Mutating a nanobody against a Burkholderiales antitoxin domain

A tryptophan carried on a loop marked the site on the target, an antitoxin Xre/MbcA/ParS-like toxin-binding domain-containing protein from Burkholderiales. The site also held a second tryptophan, several leucines and valines, and a group of helix-borne aspartates. None of the binders was made or assayed, and all structures and binding effects here are computed predictions.

Target sequence: MLPERHLSQLTDPSAPHSPSAKARTVFTRRANAVVPLHWLSTAAAFSGTGGLVSGDDLADLIRHRCEVAGWLPDSEPVSLVARWIVTRAVVSLDSPWGPMFPLFQFDLPTASVIDAMTPLLNELRPVFDDVELALWFVTPNDWLGGARPVSAMHHSLPAVLQAARADRFVAGGQ

Starting nanobody (VHH): QVQLQESGGGLVQAGGSLRLSCAASGNTEFFFLMGWYRQAPGKEREFVAAITSRGKPNYADSVKGRFTISRDNAKNTVYLQMNSLKPEDTAVYYCASFSSGYWGQGTQVTVSS

This is the structural model for those sequences.
Amino acid sequence: MLPERHLSQLTDPSAPHSPSAKARTVFTRRANAVVPLHWLSTAAAFSGTGGLVSGDDLADLIRHRCEVAGWLPDSEPVSLVARWIVTRAVVSLDSPWGPMFPLFQFDLPTASVIDAMTPLLNELRPVFDDVELALWFVTPNDWLGGARPVSAMHHSLPAVLQAARADRFVAGGQ
Amino acid sequence: QVQLQESGGGLVQAGGSLRLSCAASGNTEFFFLMGWYRQAPGKEREFVAAITSRGKPNYADSVKGRFTISRDNAKNTVYLQMNSLKPEDTAVYYCASFSSGYWGQGTQVTVSS
Repeated sequence: MLPERHLSQLTDPSAPHSPSAKARTVFTRRANAVVPLHWLSTAAAFSGTGGLVSGDDLADLIRHRCEVAGWLPDSEPVSLVARWIVTRAVVSLDSPWGPMFPLFQFDLPTASVIDAMTPLLNELRPVFDDVELALWFVTPNDWLGGARPVSAMHHSLPAVLQAARADRFVAGGQ
Repeated sequence: QVQLQESGGGLVQAGGSLRLSCAASGNTEFFFLMGWYRQAPGKEREFVAAITSRGKPNYADSVKGRFTISRDNAKNTVYLQMNSLKPEDTAVYYCASFSSGYWGQGTQVTVSS
């Protein structure tokens, strides 16, 4: 049984002076009007795992899930998203709408990043840029017998970590 | 299979209005950020407007105050109301899911001076 908190007790995250307004500056930036040439094909790589979301959309998804559950997250969702960016807990792709996040990284019902992300990002960031890093999770991997890391990490994190270490070694990062 | 079908393009005089529609069909569960981009001949693709599943709009500076994006989730349809049209708005307008990487065939908008 979840603790009962009424959602009417939440502070207004849209208020100009709120912590949410300050936190939103972490993932809000002036958009370039030019649509990147490859954006739609890159985004399509994630369509099977929930696609890409902006920081605002992600915060709204988390807030919605908390409202449905009838409880409050420990931190305001916009502040959670900002913290994940600052602590480098997640990967994101630069876009005209600000950073866009592969949705597979998140456990929305618990307002959290999947535990597997930290060790996998630590292994791969020395050798991959953000686009390569995000795509690594959704690309069939020979070390995993052709499985995608995003699929395998729910059942065999040690195997996915070995695949990440192998790919780090191949890419020349020691 | 996912399809995006645009409609509502055409020829209009400067200062006029058009309303574009984009009907989405198929599995659209993760269409969080839908909207429009445009491309005129010899120019780069230009973002026009996007709207989240919860109705938050985002506009390019060039269209703010003139264009309004809206969404009807029950019909899986996104609309672009284009007012005070200018000749420089002439382009093919494409509906897209920017969150999932799908796009339509485009609809021509021509604004005569």

Residues are numbered sequentially along each chain, not by an antibody scheme. At the start, the binder's CDR1 lay against target V53, L61, W97 and L103, and its CDR2 against D57 and D60. CDR3 met the target's backbone at W39 and L52, while framework residues covered the stretch from A33 to L40.

Step 1 made the mutation L33→R in CDR1, which was predicted to improve binding. The leucine had rested against target W97 and M100, whereas the arginine kept only W97, a ring that suits its flat, charged end. The pose also shifted: binder E29 formed a salt bridge with target R65, binder Y37 hydrogen-bonded to the backbone of target V35, and binder F47 moved from W97 to V35. The benefit may have come from this wider rearrangement. This design became the current lead.

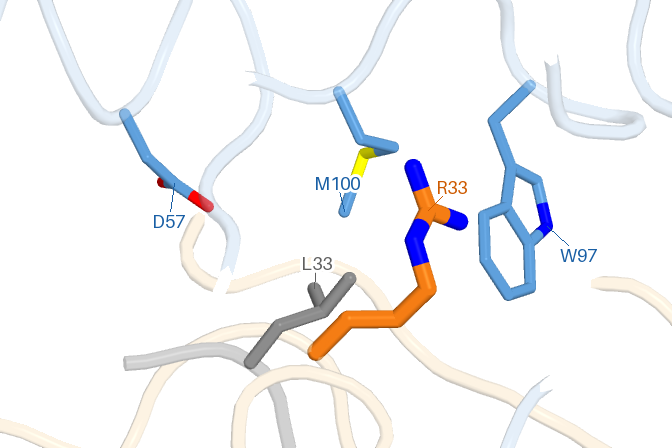
L33→R beside target D57, W97 and M100, with the old side chain in gray, the new one in orange and target residues in blue. Dashes in these pictures mark polar contacts in a single prediction; the text counts only contacts that most of the models share.

Step 2 combined S99→W, G101→L and Y102→I in CDR3, and the variant was predicted to bind far more weakly. Binder S99 had hydrogen-bonded to the backbone of target L52, G101 had grazed target L40, A43 and A44, and Y102 had leaned on target S47. The variant could not be placed reliably. Crowding at the two small residues was plausible, but no single mutation could be blamed.

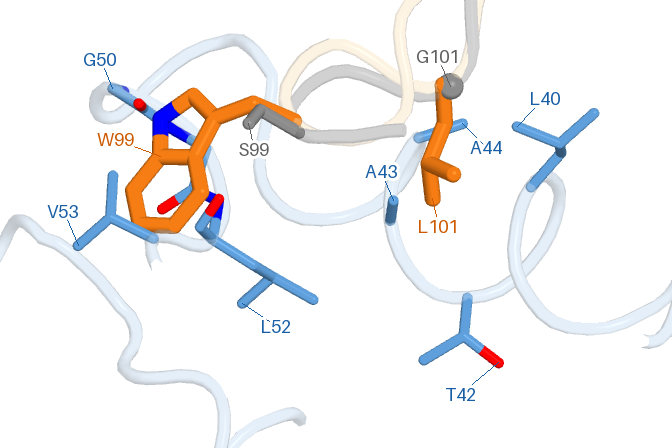
G101→L and S99→W laid onto the earlier pose, near target L40, A43, A44, L52 and V53.

With F32→R, S97→R and S99→F in step 3, predicted binding was again severely impaired, and no dependable pose emerged. In CDR1, binder F32 had covered target V53, D57 and L61, a largely nonpolar surface ill suited to a charge. In CDR3, S97 had only brushed target L40, and S99 again gave way to a ring. Any of the three could have contributed.

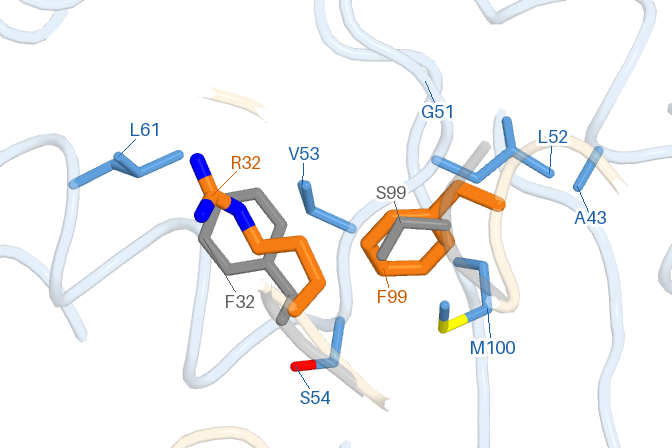
S99→F and F32→R laid onto the earlier pose, near target L52, V53, L61 and M100.

Step 4 introduced R54→Y, A96→I and F98→I, which together were predicted to impair binding greatly. Binder R54 in CDR2 had formed a salt bridge with target D60, which tyrosine cannot do. In CDR3, A96 had touched target L40, and F98 had sat among target V35, W39, L40 and W97. Two β-branched side chains may have fitted poorly there, though without a trustworthy pose the cause remained open.

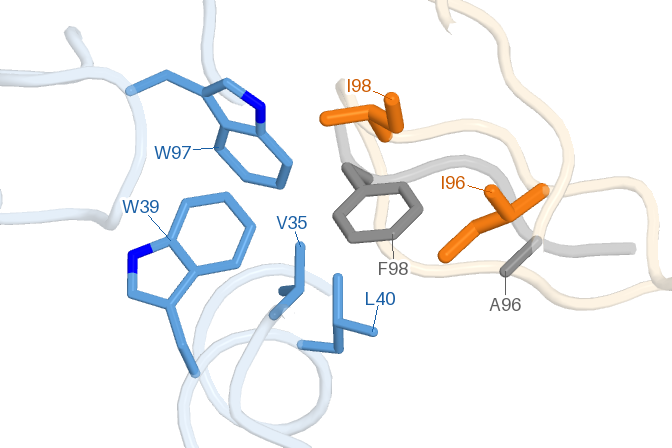
F98→I and A96→I with target V35, W39, L40 and W97.

Step 5, S53→N in CDR2, gave a design predicted to bind more weakly. The serine had hydrogen-bonded to target D57, while the asparagine made only glancing contact. An amide can also donate a hydrogen bond, so the short reach and geometry of the hydroxyl probably mattered.

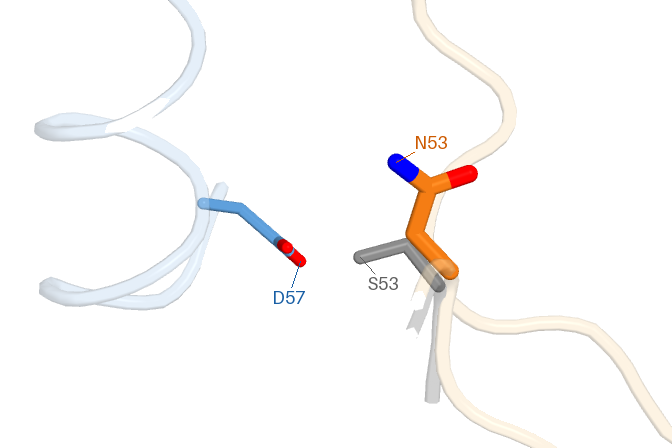
S53→N beside target D57.

In step 6, F98→Y was predicted to impair binding. Like phenylalanine, the tyrosine touched target V35, W39, L40 and W97 and kept the backbone hydrogen bond to W39. The pose shifted, however, and binder F47 lost target V35, while binder Y102 gained a hydrogen bond to target S47. The added hydroxyl may have been awkward in such nonpolar surroundings.

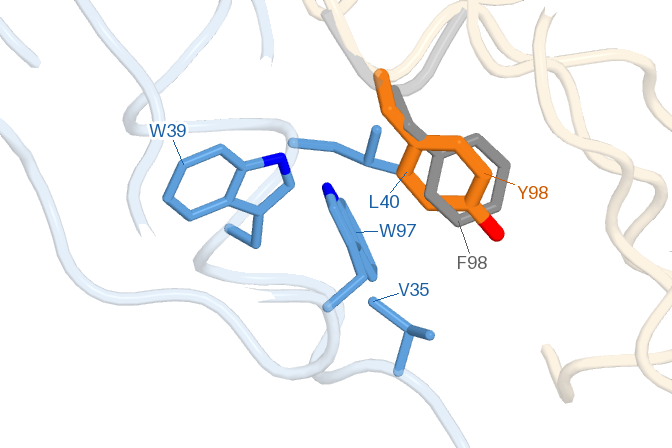
F98→Y with target V35, W39, L40 and W97, the old binder laid onto the new pose.

Step 7 tried S99→Y alone, and binding was predicted to be far weaker. The serine had held the backbone of target L52, and with tyrosine no convincing pose was found. One ring at this position was thus enough to upset the model, probably for lack of room where the two backbones met. The same problem could have accounted for steps 2 and 3.

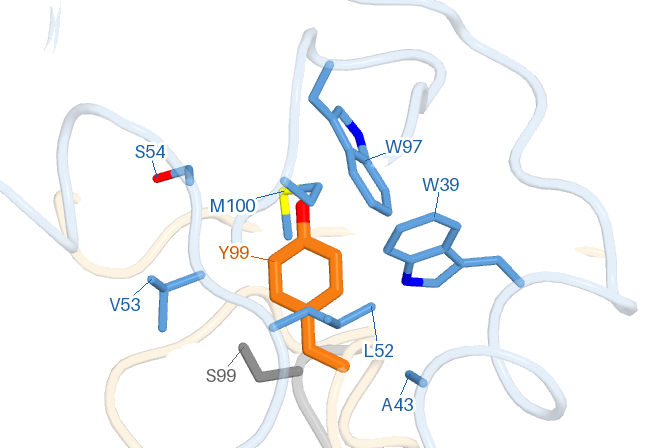
S99→Y laid onto the earlier pose, near target W39, L52, V53, W97 and M100.

The mutation F32→M in step 8 was predicted to weaken binding. Methionine still reached target D57 and L61 but no longer V53, and a new hydrogen bond from binder Y102 to target S47 did not compensate. The flexible chain seemed to cover this patch less well than the ring.

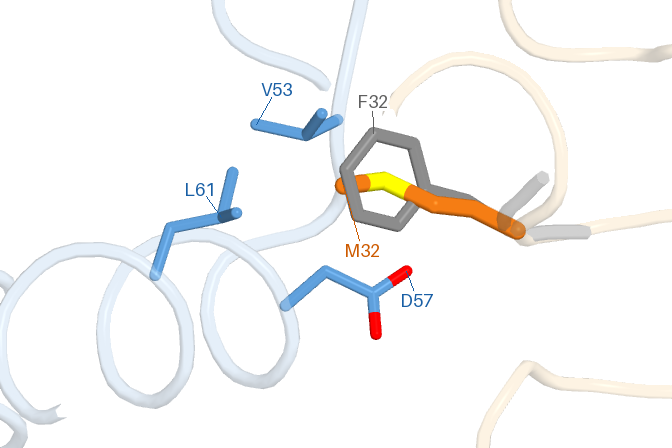
F32→M with target V53, D57 and L61.

Step 9 made S53→Y, which was predicted to impair binding heavily. The hydrogen bond to target D57 disappeared, leaving only a light touch. Elsewhere, binder Y37 came off target L40, binder F98 came off target W39, and binder R54 moved its packing from target D56 to D60. The bulky ring apparently both removed a polar anchor and loosened distant contacts.

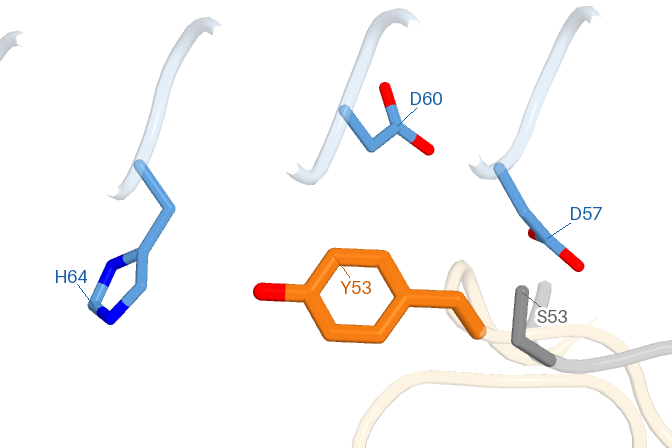
S53→Y near target D57, D60 and H64.

Step 10 brought together K56→S, F98→L and S100→T, and this design was predicted to bind much more tightly. Binder position 56, in CDR2, had no consistent target contact before or after. L98 retained target V35 and L40 and the backbone hydrogen bond to W39, but gave up packing against W39 and W97. T100 settled against target S47, where serine had only skimmed A43, A44 and S47. Binder S99 lost its side-chain hydrogen bond to target L52 while keeping the backbone one.

A smaller hydrophobe and an extra methyl group may have seated CDR3 better, but the contacts did not clearly explain so large a gain, and no mutation was isolated. All three were carried forward with R33 as the current lead.

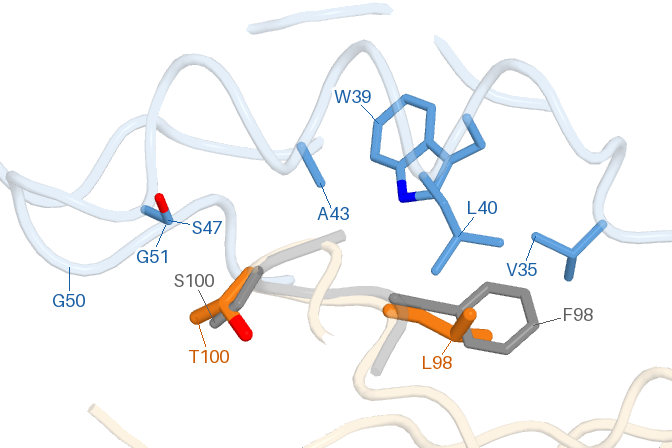
F98→L and S100→T with target V35, W39, L40, A43 and S47.

In step 11, the S53→D variant was predicted to bind more weakly than the current lead. The hydrogen bond to target D57 was lost again, and this time a carboxylate sat near another carboxylate. Binder R33 gained a salt bridge with D57 and a hydrogen bond to target S54, and binder L98 reached target W97, but these did not make up the difference.

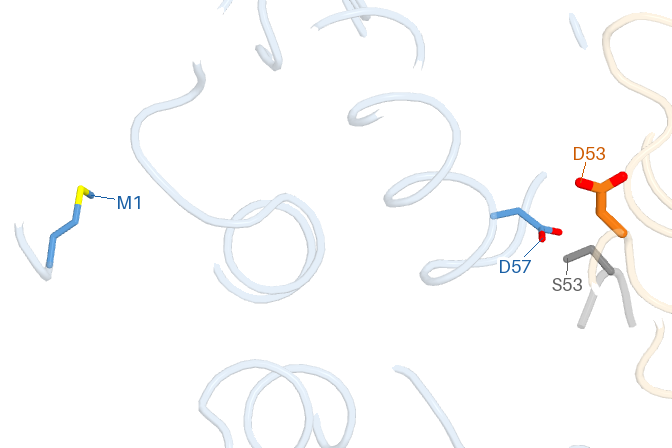
S53→D near target M1 and D57.

Step 12 combined F32→L, S99→E and Y102→E and left predicted binding about the same. Binder L32 kept target D57 but lost V53 and L61. E99 preserved the backbone hydrogen bond to target L52 and lay against L52 and V53, at the price of bringing its charge near D57. E102 rested on target S47 as the tyrosine had. Gains and losses may have cancelled, but position 99 could evidently accept a longer, flexible side chain in this setting. The current lead stayed.

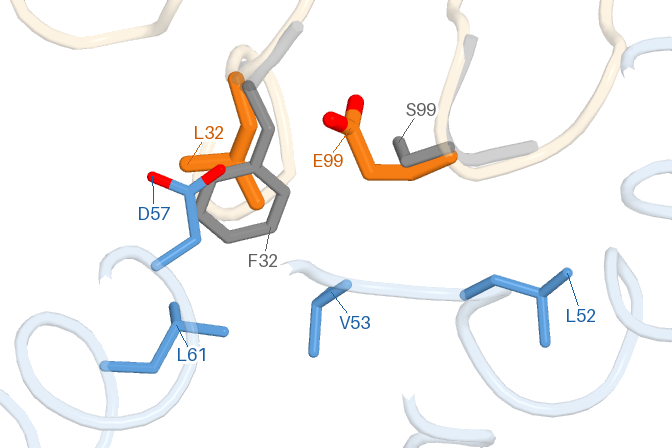
S99→E and F32→L with target L52, V53, D57 and L61.

T100→Q, in step 13, was predicted to impair binding. Glutamine exchanged the threonine's packing against target S47 for a hydrogen bond to the backbone of target G50. Compact contact seemed to be worth more here than a bond made by a long, mobile side chain.

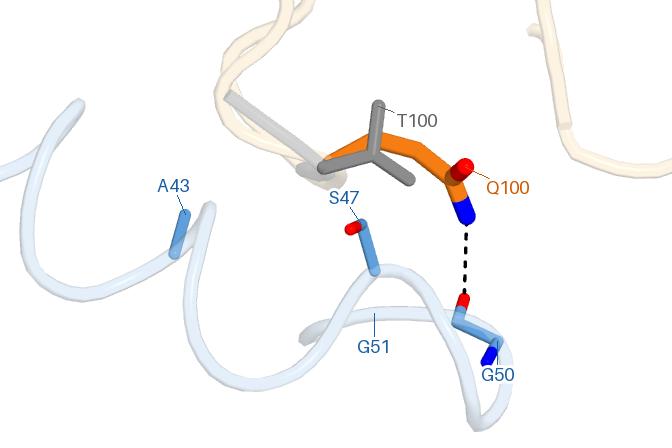
T100→Q near target A43, S47, G50 and G51.

Step 14 applied N58→Y, L98→I and S99→F, for a large predicted loss of binding and no reliable pose. Binder N58 in CDR2 had touched target N32 and hydrogen-bonded to the backbone of target A33, while L98 and S99 had held the backbone at target W39 and L52. In light of step 7, the ring at 99 was a likely cause, so little could be concluded about the other two mutations.

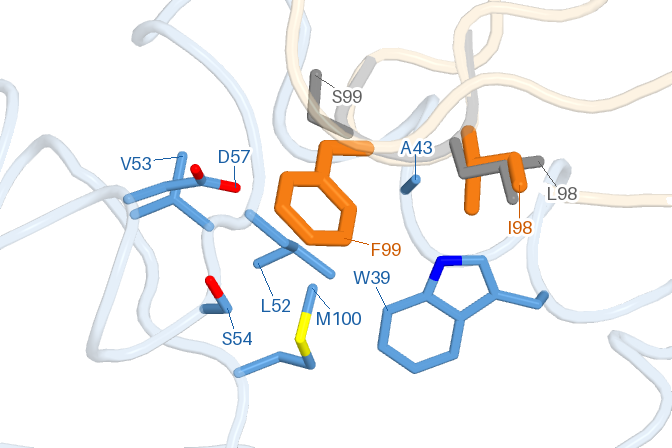
S99→F and L98→I laid onto the earlier pose, near target W39, L52, V53 and D57.

In step 15, F32→L, R54→P and Y102→M made little difference to predicted binding, and none was kept. Binder L32 touched target V53 and D57 but missed L61, and M102 scarcely reached target S47. The proline made no lasting contact, so the arginine's salt bridge, by then with target D56, was gone. So was its closeness to the positive charge of target R24, which may have offset the loss.

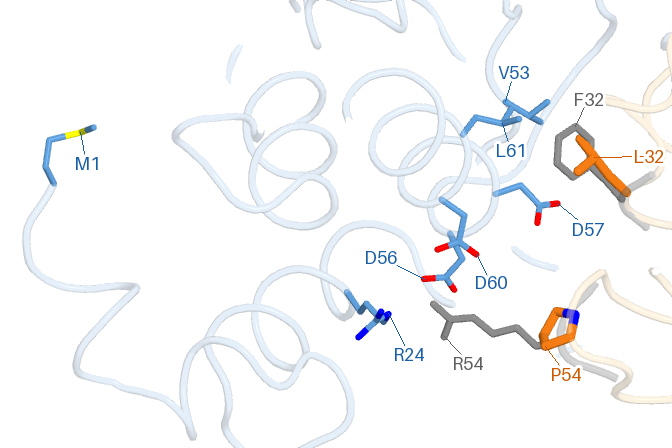
F32→L and R54→P with target R24, V53, D56, D57 and L61.

Step 16, F30→G in CDR1, was predicted to leave binding essentially unchanged. The phenylalanine had lain against target L61 and L103, and glycine kept neither contact. This packing apparently contributed little overall, for reasons the contacts did not reveal. The current lead retained F30.

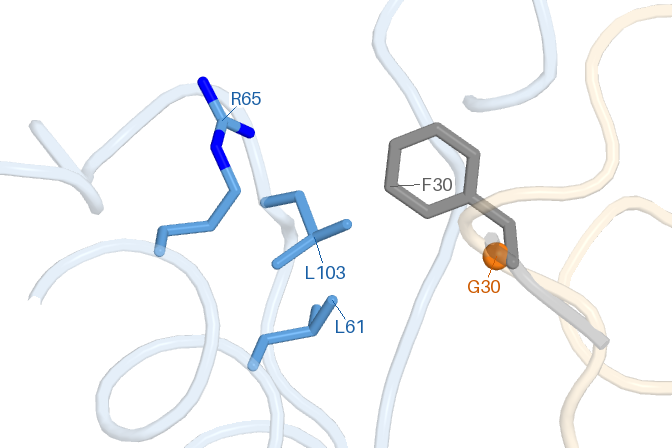
F30→G near target L61, R65 and L103.

Step 17 made E29→Q, G101→T and Y102→W, and the result was predicted to bind far more weakly, with no credible pose. Glutamine lacked the charge behind the salt bridge from binder E29 to target R65. Threonine added bulk where glycine had lain close to target L40, A43 and A44, and tryptophan enlarged the ring beside target S47. As in step 2, crowding at 101 was a suspect, but it was never tested alone.

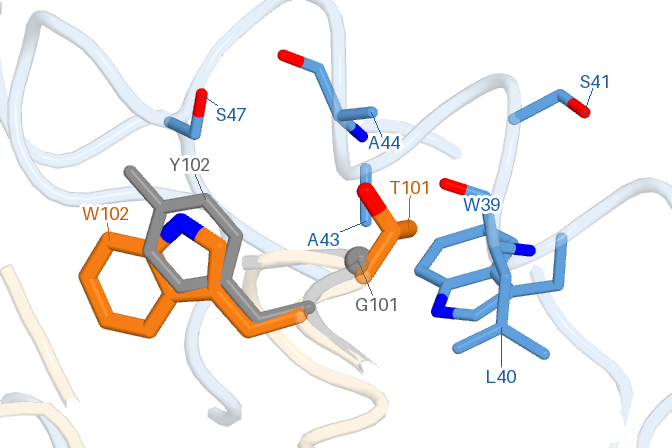
G101→T and Y102→W laid onto the earlier pose, near target L40, A43, A44 and S47.

In step 18, S97→A in CDR3 was predicted to impair binding. Both residues made only marginal contact with target L40, and binder S99 even regained its side-chain hydrogen bond to the backbone of target L52. The interface did not explain the loss, although the serine hydroxyl may have helped to shape the loop.

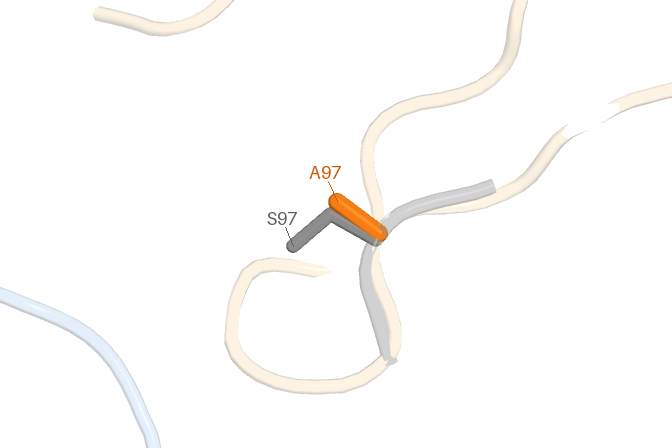
S97→A, with no target residue close enough to be drawn.

The best design overall was that of step 10, carrying L33→R, K56→S, F98→L and S100→T. It had a confidently modelled interface and was predicted to bind much more tightly than the starting nanobody.

Final sequence: QVQLQESGGGLVQAGGSLRLSCAASGNTEFFFRMGWYRQAPGKEREFVAAITSRGSPNYADSVKGRFTISRDNAKNTVYLQMNSLKPEDTAVYYCASLSTGYWGQGTQVTVSS

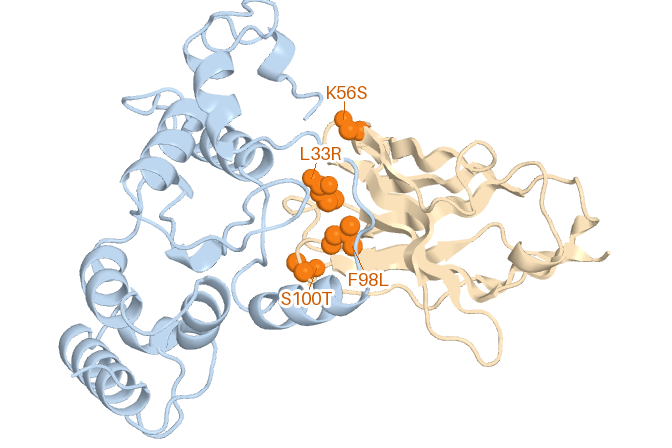
The final complex, with the target in pale blue, the binder in pale orange and the side chains that differ from the start as orange spheres.

For this target, the predictions favored a compact CDR3 that met the target's backbone at W39 and L52. The best arrangement had leucine at binder position 98 against target V35 and L40, serine at 99, and threonine at 100 against target S47, with framework Y37, F47 and W103 covering target V34, V35, L37 and L40. Beyond CDR3, they favored arginine at binder 33 against target W97, phenylalanine over methionine at 32 on target V53 and L61, and above all serine at 53 as a short hydrogen-bond donor to target D57. Binder positions 30, 54 and 102 appeared more forgiving, the latter two only on the evidence of combined mutations.

The predictions argued most strongly against an aromatic ring at binder 99 or 53. They also disfavored asparagine or aspartate at 53, tyrosine at 98, glutamine at 100 and alanine at 97. Isoleucine at 98 and side chains added at G101 appeared only in poorly scoring combinations, so they remained suspect but unproven.